# Nanobody design against a gammaproteobacterial periplasmic protein

The target is a periplasmic protein from Gammaproteobacteria, possibly a single domain of it: MNQSILFPELEQWQAPSSTITFPAMVNGFQVTCAIRQADLQVLAARVGAEEGHQAPLTLFQALRWQLEEYAEREIIDDAYDDQGWVWISACER

The starting nanobody, numbered sequentially along its chain, was: QVQLQESGGGLVQPGGSLRLSCAASGTTSGLLLMGWYRQAPGKERELVASISQSGKTKYAESVEGRFTISRDNVKNTLYLQMNSLKPEDTAMYYCRDIIGGSWGQGTQVTVSS

Backbone model:
């Protein structure tokens, strides 16, 4: 039963890969979610949230609800990569 | 903590078939992504196939079309059907709870003429 998905506010910037990682707790098990800076910038532009040249974590925090909703849908669809990570992409739809 | 126990390995001729099983016990609520790995002598452990809780599968290119991963969510058992076996499939095969990180002890598969 895929009932409980919670997102602790523990997002982290990963400079080597230009990626933000953030955890999801899926029925108590931790799943890593990730978004690349380039995808974050595209999503921010779509909702008019790219005021100024924001730090990646600032953009993430402004879009938190939309990003968590996207990650939740990917988790419900079992869209894991080979290491069990869930990715948010701006090119999907 | 989940505990994983493989079985079904053995000696088989090229072209033969084997079915591996992996029984999961302990804290099995979740098992969101399960996989079979293998390690041949002198090589690194590699992912052979994975299957999600809903049944989405992925395969290594070297085994696609020959191996089929499946799972029984009621019995918490993972399977690997291996057909058209080749000598290069010889390896120790491991079951893994990929997201949880747990490994089984492995079962040996030997394909030799």
């Amino acid at each position: 039963m895929n009932q409980s998905i919670l997102f602790p506010e523990l997002e982290q910037w990963q400079a080597p890969s230009s990626t933000i990682t953030f955890p999801a707790m899926v029925n108590g098990f931790q799943v890593t979610c990730a978004i690349r800076q380039a995808d974050l910038q595209v999503l921010a532009a779509r909702v008019g949230a790219e005021e100024g040249h924001q730090a990646p974590l600032t953009l993430f925090q402004a879009l938190r609800w939309q990003l968590e909703e996207y990650a939740e849908r990917e988790i419900i669809d079992d869209a894991y990569d080979d290491q069990g990570w869930v990715w948010i992409s701006a090119c999907e739809r | 903590q989940v505990q994983l126990q493989e079985s079904g390995g053995g000696l088989v001729q090229p072209g033969g078939s084997l079915r591996l099983s992996c029984a999961a016990s302990g804290t099995t609520s979740g098992l969101l992504l399960m996989g079979w790995y293998r390690q041949a002598p002198g090589k690194e452990r590699e992912l052979v196939a994975s299957i999600s809780q809903s049944g989405k599968t992925k395969y290594a290119e070297s085994v696609e079309g020959r191996f089929t991963i499946s799972r029984d969510n009621v019995k918490n058992t993972l399977y690997l059907q291996m057909n058209s076996l080749k000598p290069e499939d010889t390896a120790m095969y491991y079951c893994r709870d990929i997201i949880g990180g747990s490994w089984g002890q492995g079962t040996q598969v030997t394909v030799s003429s």

All structures and effects described here are a structural model's predictions and have not been verified by experiment.

## CDR1 and CDR2

The first trial was T27->A + S54->N. The binder's T27, in CDR1, had no steady target contact, while S54, in CDR2, made hydrogen bonds to target D78, including through the backbone. The pair was predicted to be beneficial and was carried forward. A27 grazed target F29, and N54 kept the hydrogen bonding while also packing against D78. The longer amide may have fitted the aspartate more closely, but neither replacement was tested alone.

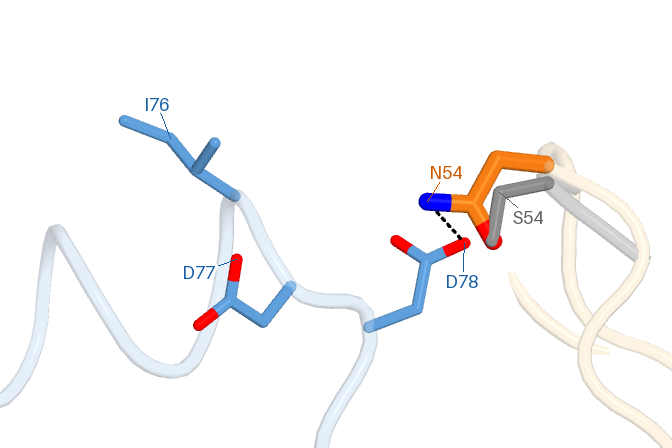
S54->N beside target I76, D77 and D78, with the old side chain gray, the new one orange and target residues blue. The close-ups each come from a single predicted structure, whose polar contacts are dashed; a bond that most other predictions lack is treated as absent in the text.

Next came S29->V + S52->F. Binder S29 had only brushed target F29, whereas S52 hydrogen-bonded to target D78 and packed against it. Compared with the best design so far, the variant was predicted to be strongly deleterious. The model could not place it reliably on the target. Putting an aromatic ring where a hydroxyl met an acid was a plausible cause, although the valine may have contributed.

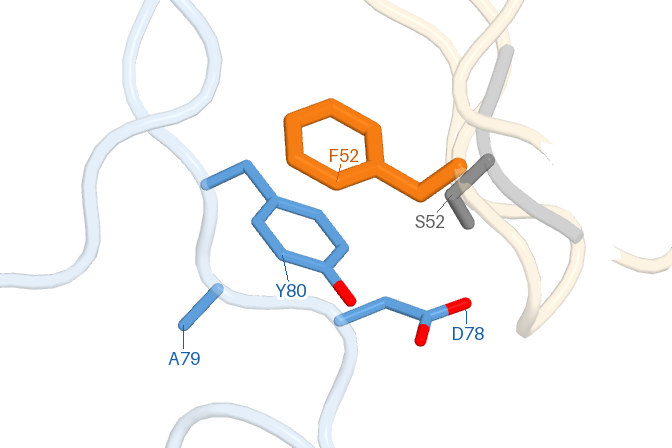
S52->F laid onto the earlier design's pose, with target D78, A79 and Y80.

N54->M + K56->L made CDR2 more hydrophobic. N54 had been bonded to target D78, and K56 had packed on D78 and donated a hydrogen bond to the backbone of target D77. The replacements were predicted to destabilize the complex and were dropped. M54 packed on D77 and D78 and kept the backbone bond to D78, and L56 still touched D78, but the other hydrogen bonding disappeared. Nonpolar packing probably compensated poorly on such an acidic surface.

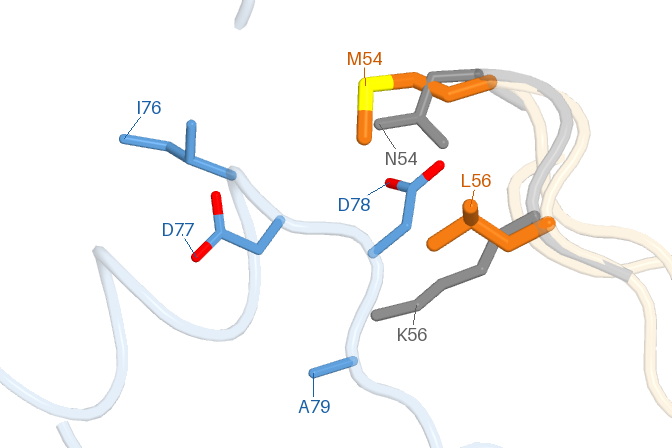
N54->M + K56->L with target I76, D77, D78 and A79.

G30->Y placed a large ring in CDR1, where the glycine had made only glancing contact with target F29. This was predicted to be deleterious. The tyrosine did pack on target N27 and F29, so the contacts alone did not explain the result; accommodating the ring may have strained the loop.

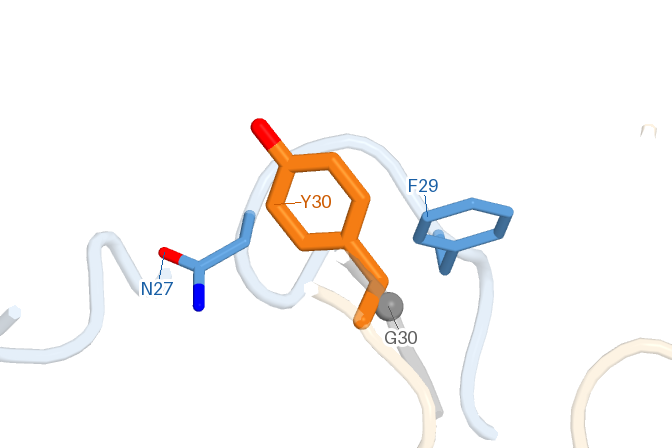
G30->Y next to target N27 and F29.

## CDR3 and the edge of CDR2

I99->P altered a CDR3 residue that lay against target V31, Y80 and G84. A large destabilization of the complex was predicted, and no dependable binding arrangement emerged. Proline has less reach than isoleucine and constrains the backbone, and either property could have disrupted this largely hydrophobic contact.

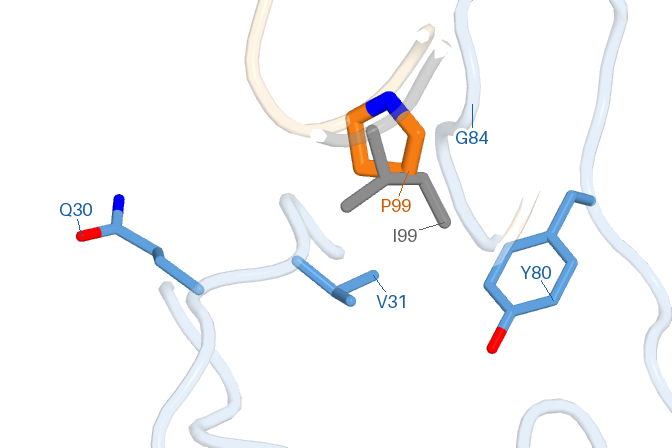
I99->P with target Q30, V31, Y80 and G84.

K56->M changed only the lysine that bonded to the target's D77 backbone and rested on D78. The replacement was predicted to be deleterious. Methionine preserved the packing but, like leucine earlier, could not make the hydrogen bond. Losing that donor, or a positive charge near the aspartates, was the likely cost.

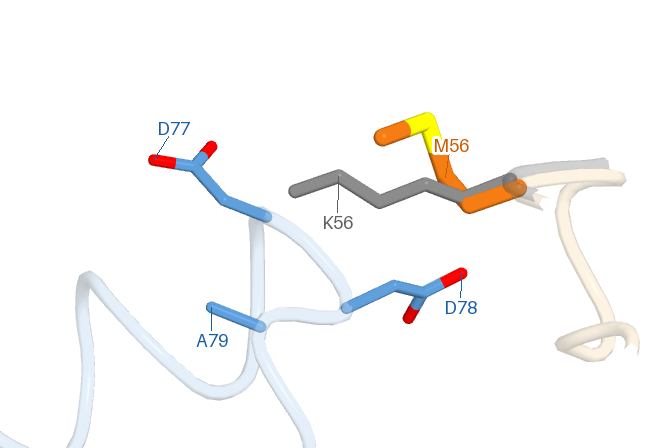
K56->M beside target D77, D78 and A79.

## The loops facing target F29 and D78

T28->I replaced a CDR1 threonine that had no persistent contact with the target. It was predicted to stabilize the complex and joined the best design so far. The isoleucine had no steady contact either, but binder L31 and L32 now packed on target F29. The benefit therefore seemed indirect, perhaps a shift in how the loop sat.

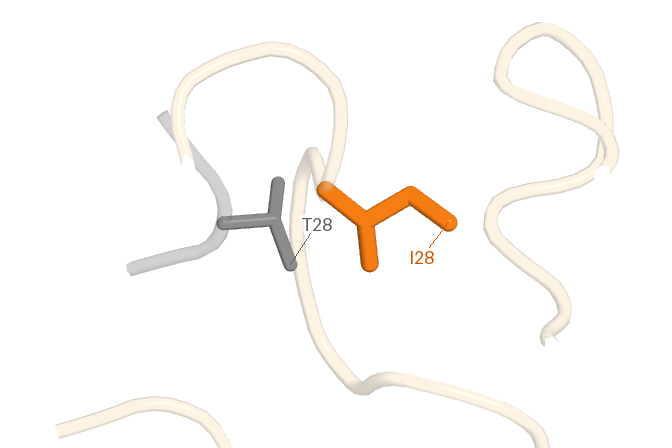
T28->I, with the old binder laid onto the new pose and no target residue close enough to be drawn.

S52->L exchanged the serine that hydrogen-bonded to target D78 for a branched hydrocarbon. On its own, this was predicted to be highly deleterious, leaving the binder without a credible pose. Leucine could not donate a bond to the carboxylate and may also have crowded it. The result suggested that position 52 could have accounted for the earlier S29->V + S52->F outcome.

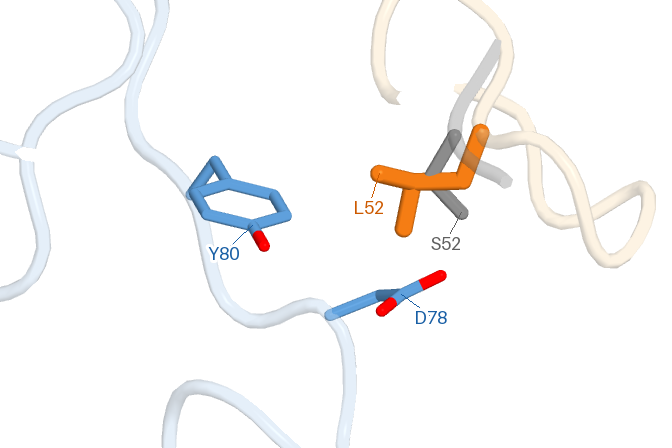
S52->L laid onto the earlier design's pose, with target D78 and Y80.

G30->I returned to the glycine that skimmed target F29. The replacement was predicted to be beneficial and was kept. I30 itself still hardly reached F29, but binder I28 now packed on target G28 and F29, and binder S29 gained a hydrogen bond to the backbone of target N27. A beta-branched residue restricts the backbone and may have settled the loop in a way that the tyrosine, tried before T28->I, had not.

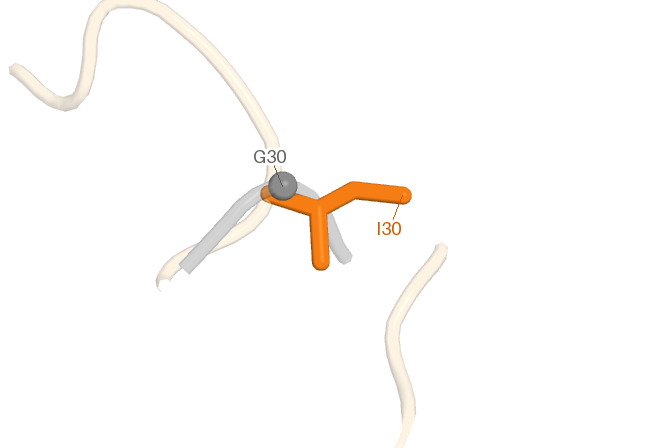
G30->I, with no target residue close enough to be drawn.

## Around target Y80 and D78

L33->M changed the CDR1 leucine that packed against target Y80. Although chemically conservative, it was predicted to destabilize the complex severely. The variant's placement was too uncertain to read contacts from. Leucine's compact, branched shape may have suited the tyrosine ring better than a longer, more flexible chain.

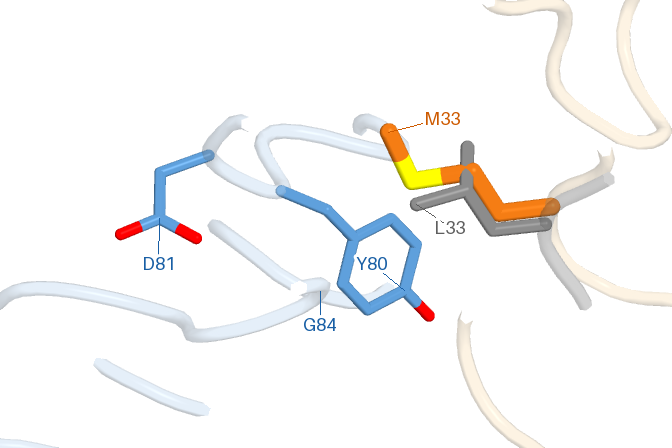
L33->M with target Y80, D81 and G84.

S52->Y retained a hydroxyl at the position bonded to target D78, but moved it to the end of a ring. The prediction was strongly deleterious, with no reliable docking. A hydroxyl alone was evidently insufficient; the site probably needed one on a short side chain.

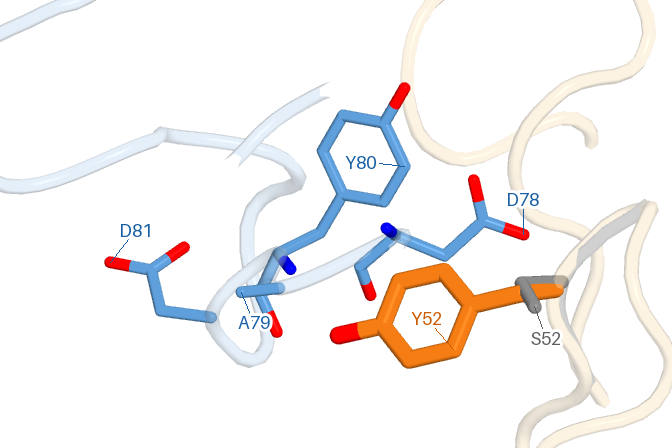
S52->Y laid onto the earlier design's pose, with target D78, A79, Y80 and D81.

N54->Y replaced the asparagine that packed on target D78 and hydrogen-bonded to it. This trial was predicted to be deleterious. Y54 touched the target's N-terminal M1 instead of D78, and a salt bridge between binder K58 and target D82, present in the best design so far, was lost. The ring may have displaced CDR2 from the acidic loop.

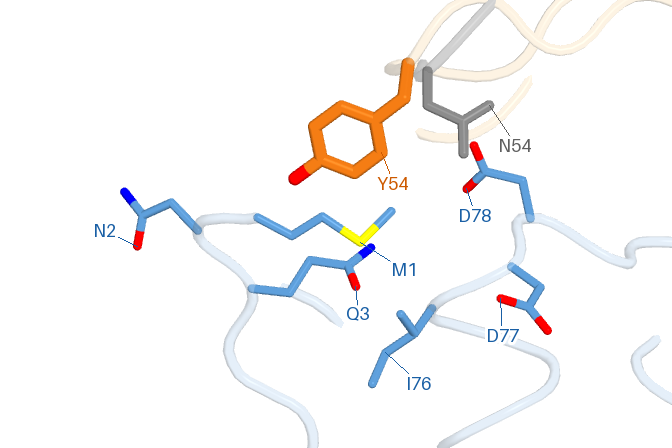
N54->Y with target M1, N2, Q3, I76, D77 and D78.

## Hydrophobic contacts in CDR1 and CDR3

L31->I shifted the branch point of a binder side chain that packed on target F29. The complex was predicted to be destabilized. Isoleucine only just reached the ring, suggesting that leucine's branching farther from the backbone provided the closer fit.

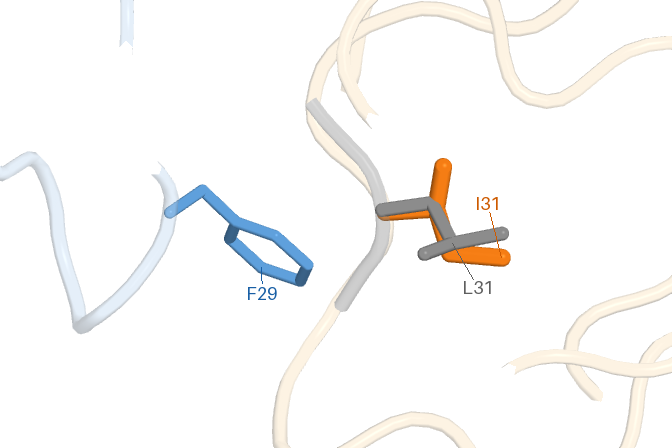
L31->I beside target F29.

I98->A + I99->V shortened neighboring CDR3 residues. I98 had packed on target Q83, and I99 on target V31, Y80 and G84. Together they were predicted to be very deleterious, and the model found no convincing pose. Removing nonpolar bulk probably left the contact underfilled, though the effect could not be divided between the replacements.

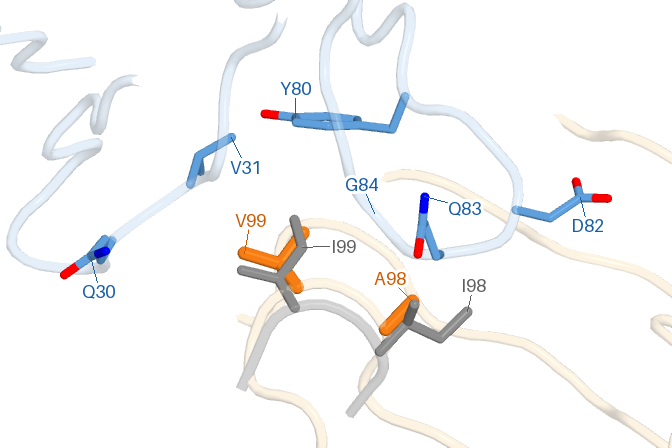
I98->A + I99->V with target Q30, V31, Y80, D82, Q83 and G84.

## The target's D78–D82 loop and the V26–F29 patch

S52->R + K58->Y changed the serine bonded to target D78 and the lysine that formed a hydrogen bond to the target's Y80 backbone and a salt bridge with D82. The combination was predicted to destabilize the complex greatly, and its position on the target was unresolved. Arginine could in principle pair with D78, but was probably too large, like the other residues tried at 52. Tyrosine also removed the charge at 58, at a cost that was not isolated.

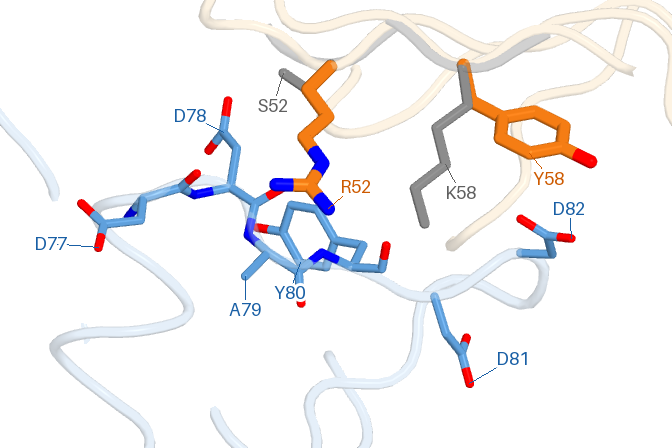
S52->R + K58->Y laid onto the earlier design's pose, with target residues D77 through D82.

L32->I reshaped the binder leucine lying against target V26 and F29. It was predicted to be deleterious. I32 kept those contacts and added target Y80, but binder I28 lost target G28, binder S29 lost its bond to the target's N27 backbone, and the K58 salt bridge with target D82 disappeared. The altered branching may have nudged the whole binder out of position.

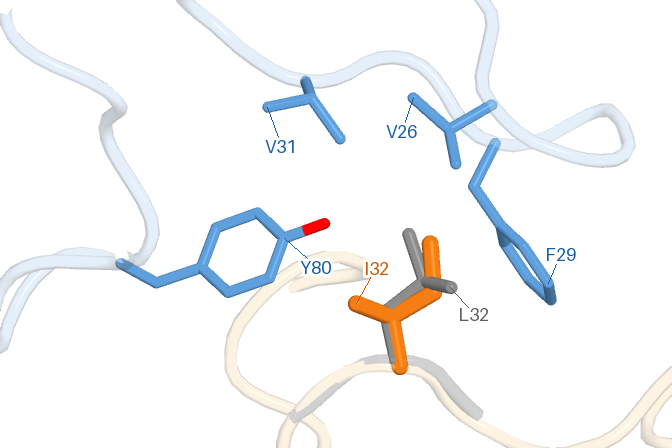
L32->I with target V26, F29, V31 and Y80.

## The final interface

The best design overall carried T27->A + T28->I + G30->I + S54->N. It was predicted to form a much more stable complex than the starting nanobody, with a confidently modelled interface.

Final sequence: QVQLQESGGGLVQPGGSLRLSCAASGAISILLLMGWYRQAPGKERELVASISQNGKTKYAESVEGRFTISRDNVKNTLYLQMNSLKPEDTAMYYCRDIIGGSWGQGTQVTVSS

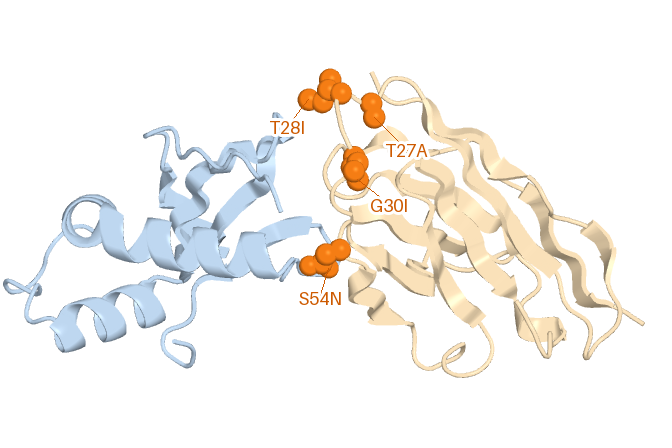
The whole final complex, with the target pale blue, the binder pale orange and side chains that differ from the start as orange spheres.

The predictions favored precisely shaped aliphatic side chains against the target's hydrophobic residues: binder I28, L31 and L32 around F29, with L32 also on V26, L33 on Y80, and I99 on V31, Y80 and G84. Binder I98 on target Q83 and framework L47 on target D82 added packing. Isoleucine at binder position 30 seemed to help indirectly, bringing I28 into contact and letting S29 bond to the target's N27 backbone.

Against the target's acidic loop, the predictions favored polar donors: a small serine at 52 and an asparagine at 54 for D78, and K58 for D82 and the Y80 backbone. Lysine was also preferred at 56 when tested, although it made no steady contact in the final model.

The changes to avoid, on these predictions, were larger residues at 52, hydrophobic ones at 54 or 56, tyrosine at 30, proline at 99, shortening 98 and 99 together, and even the conservative swaps tried at leucines 31 to 33.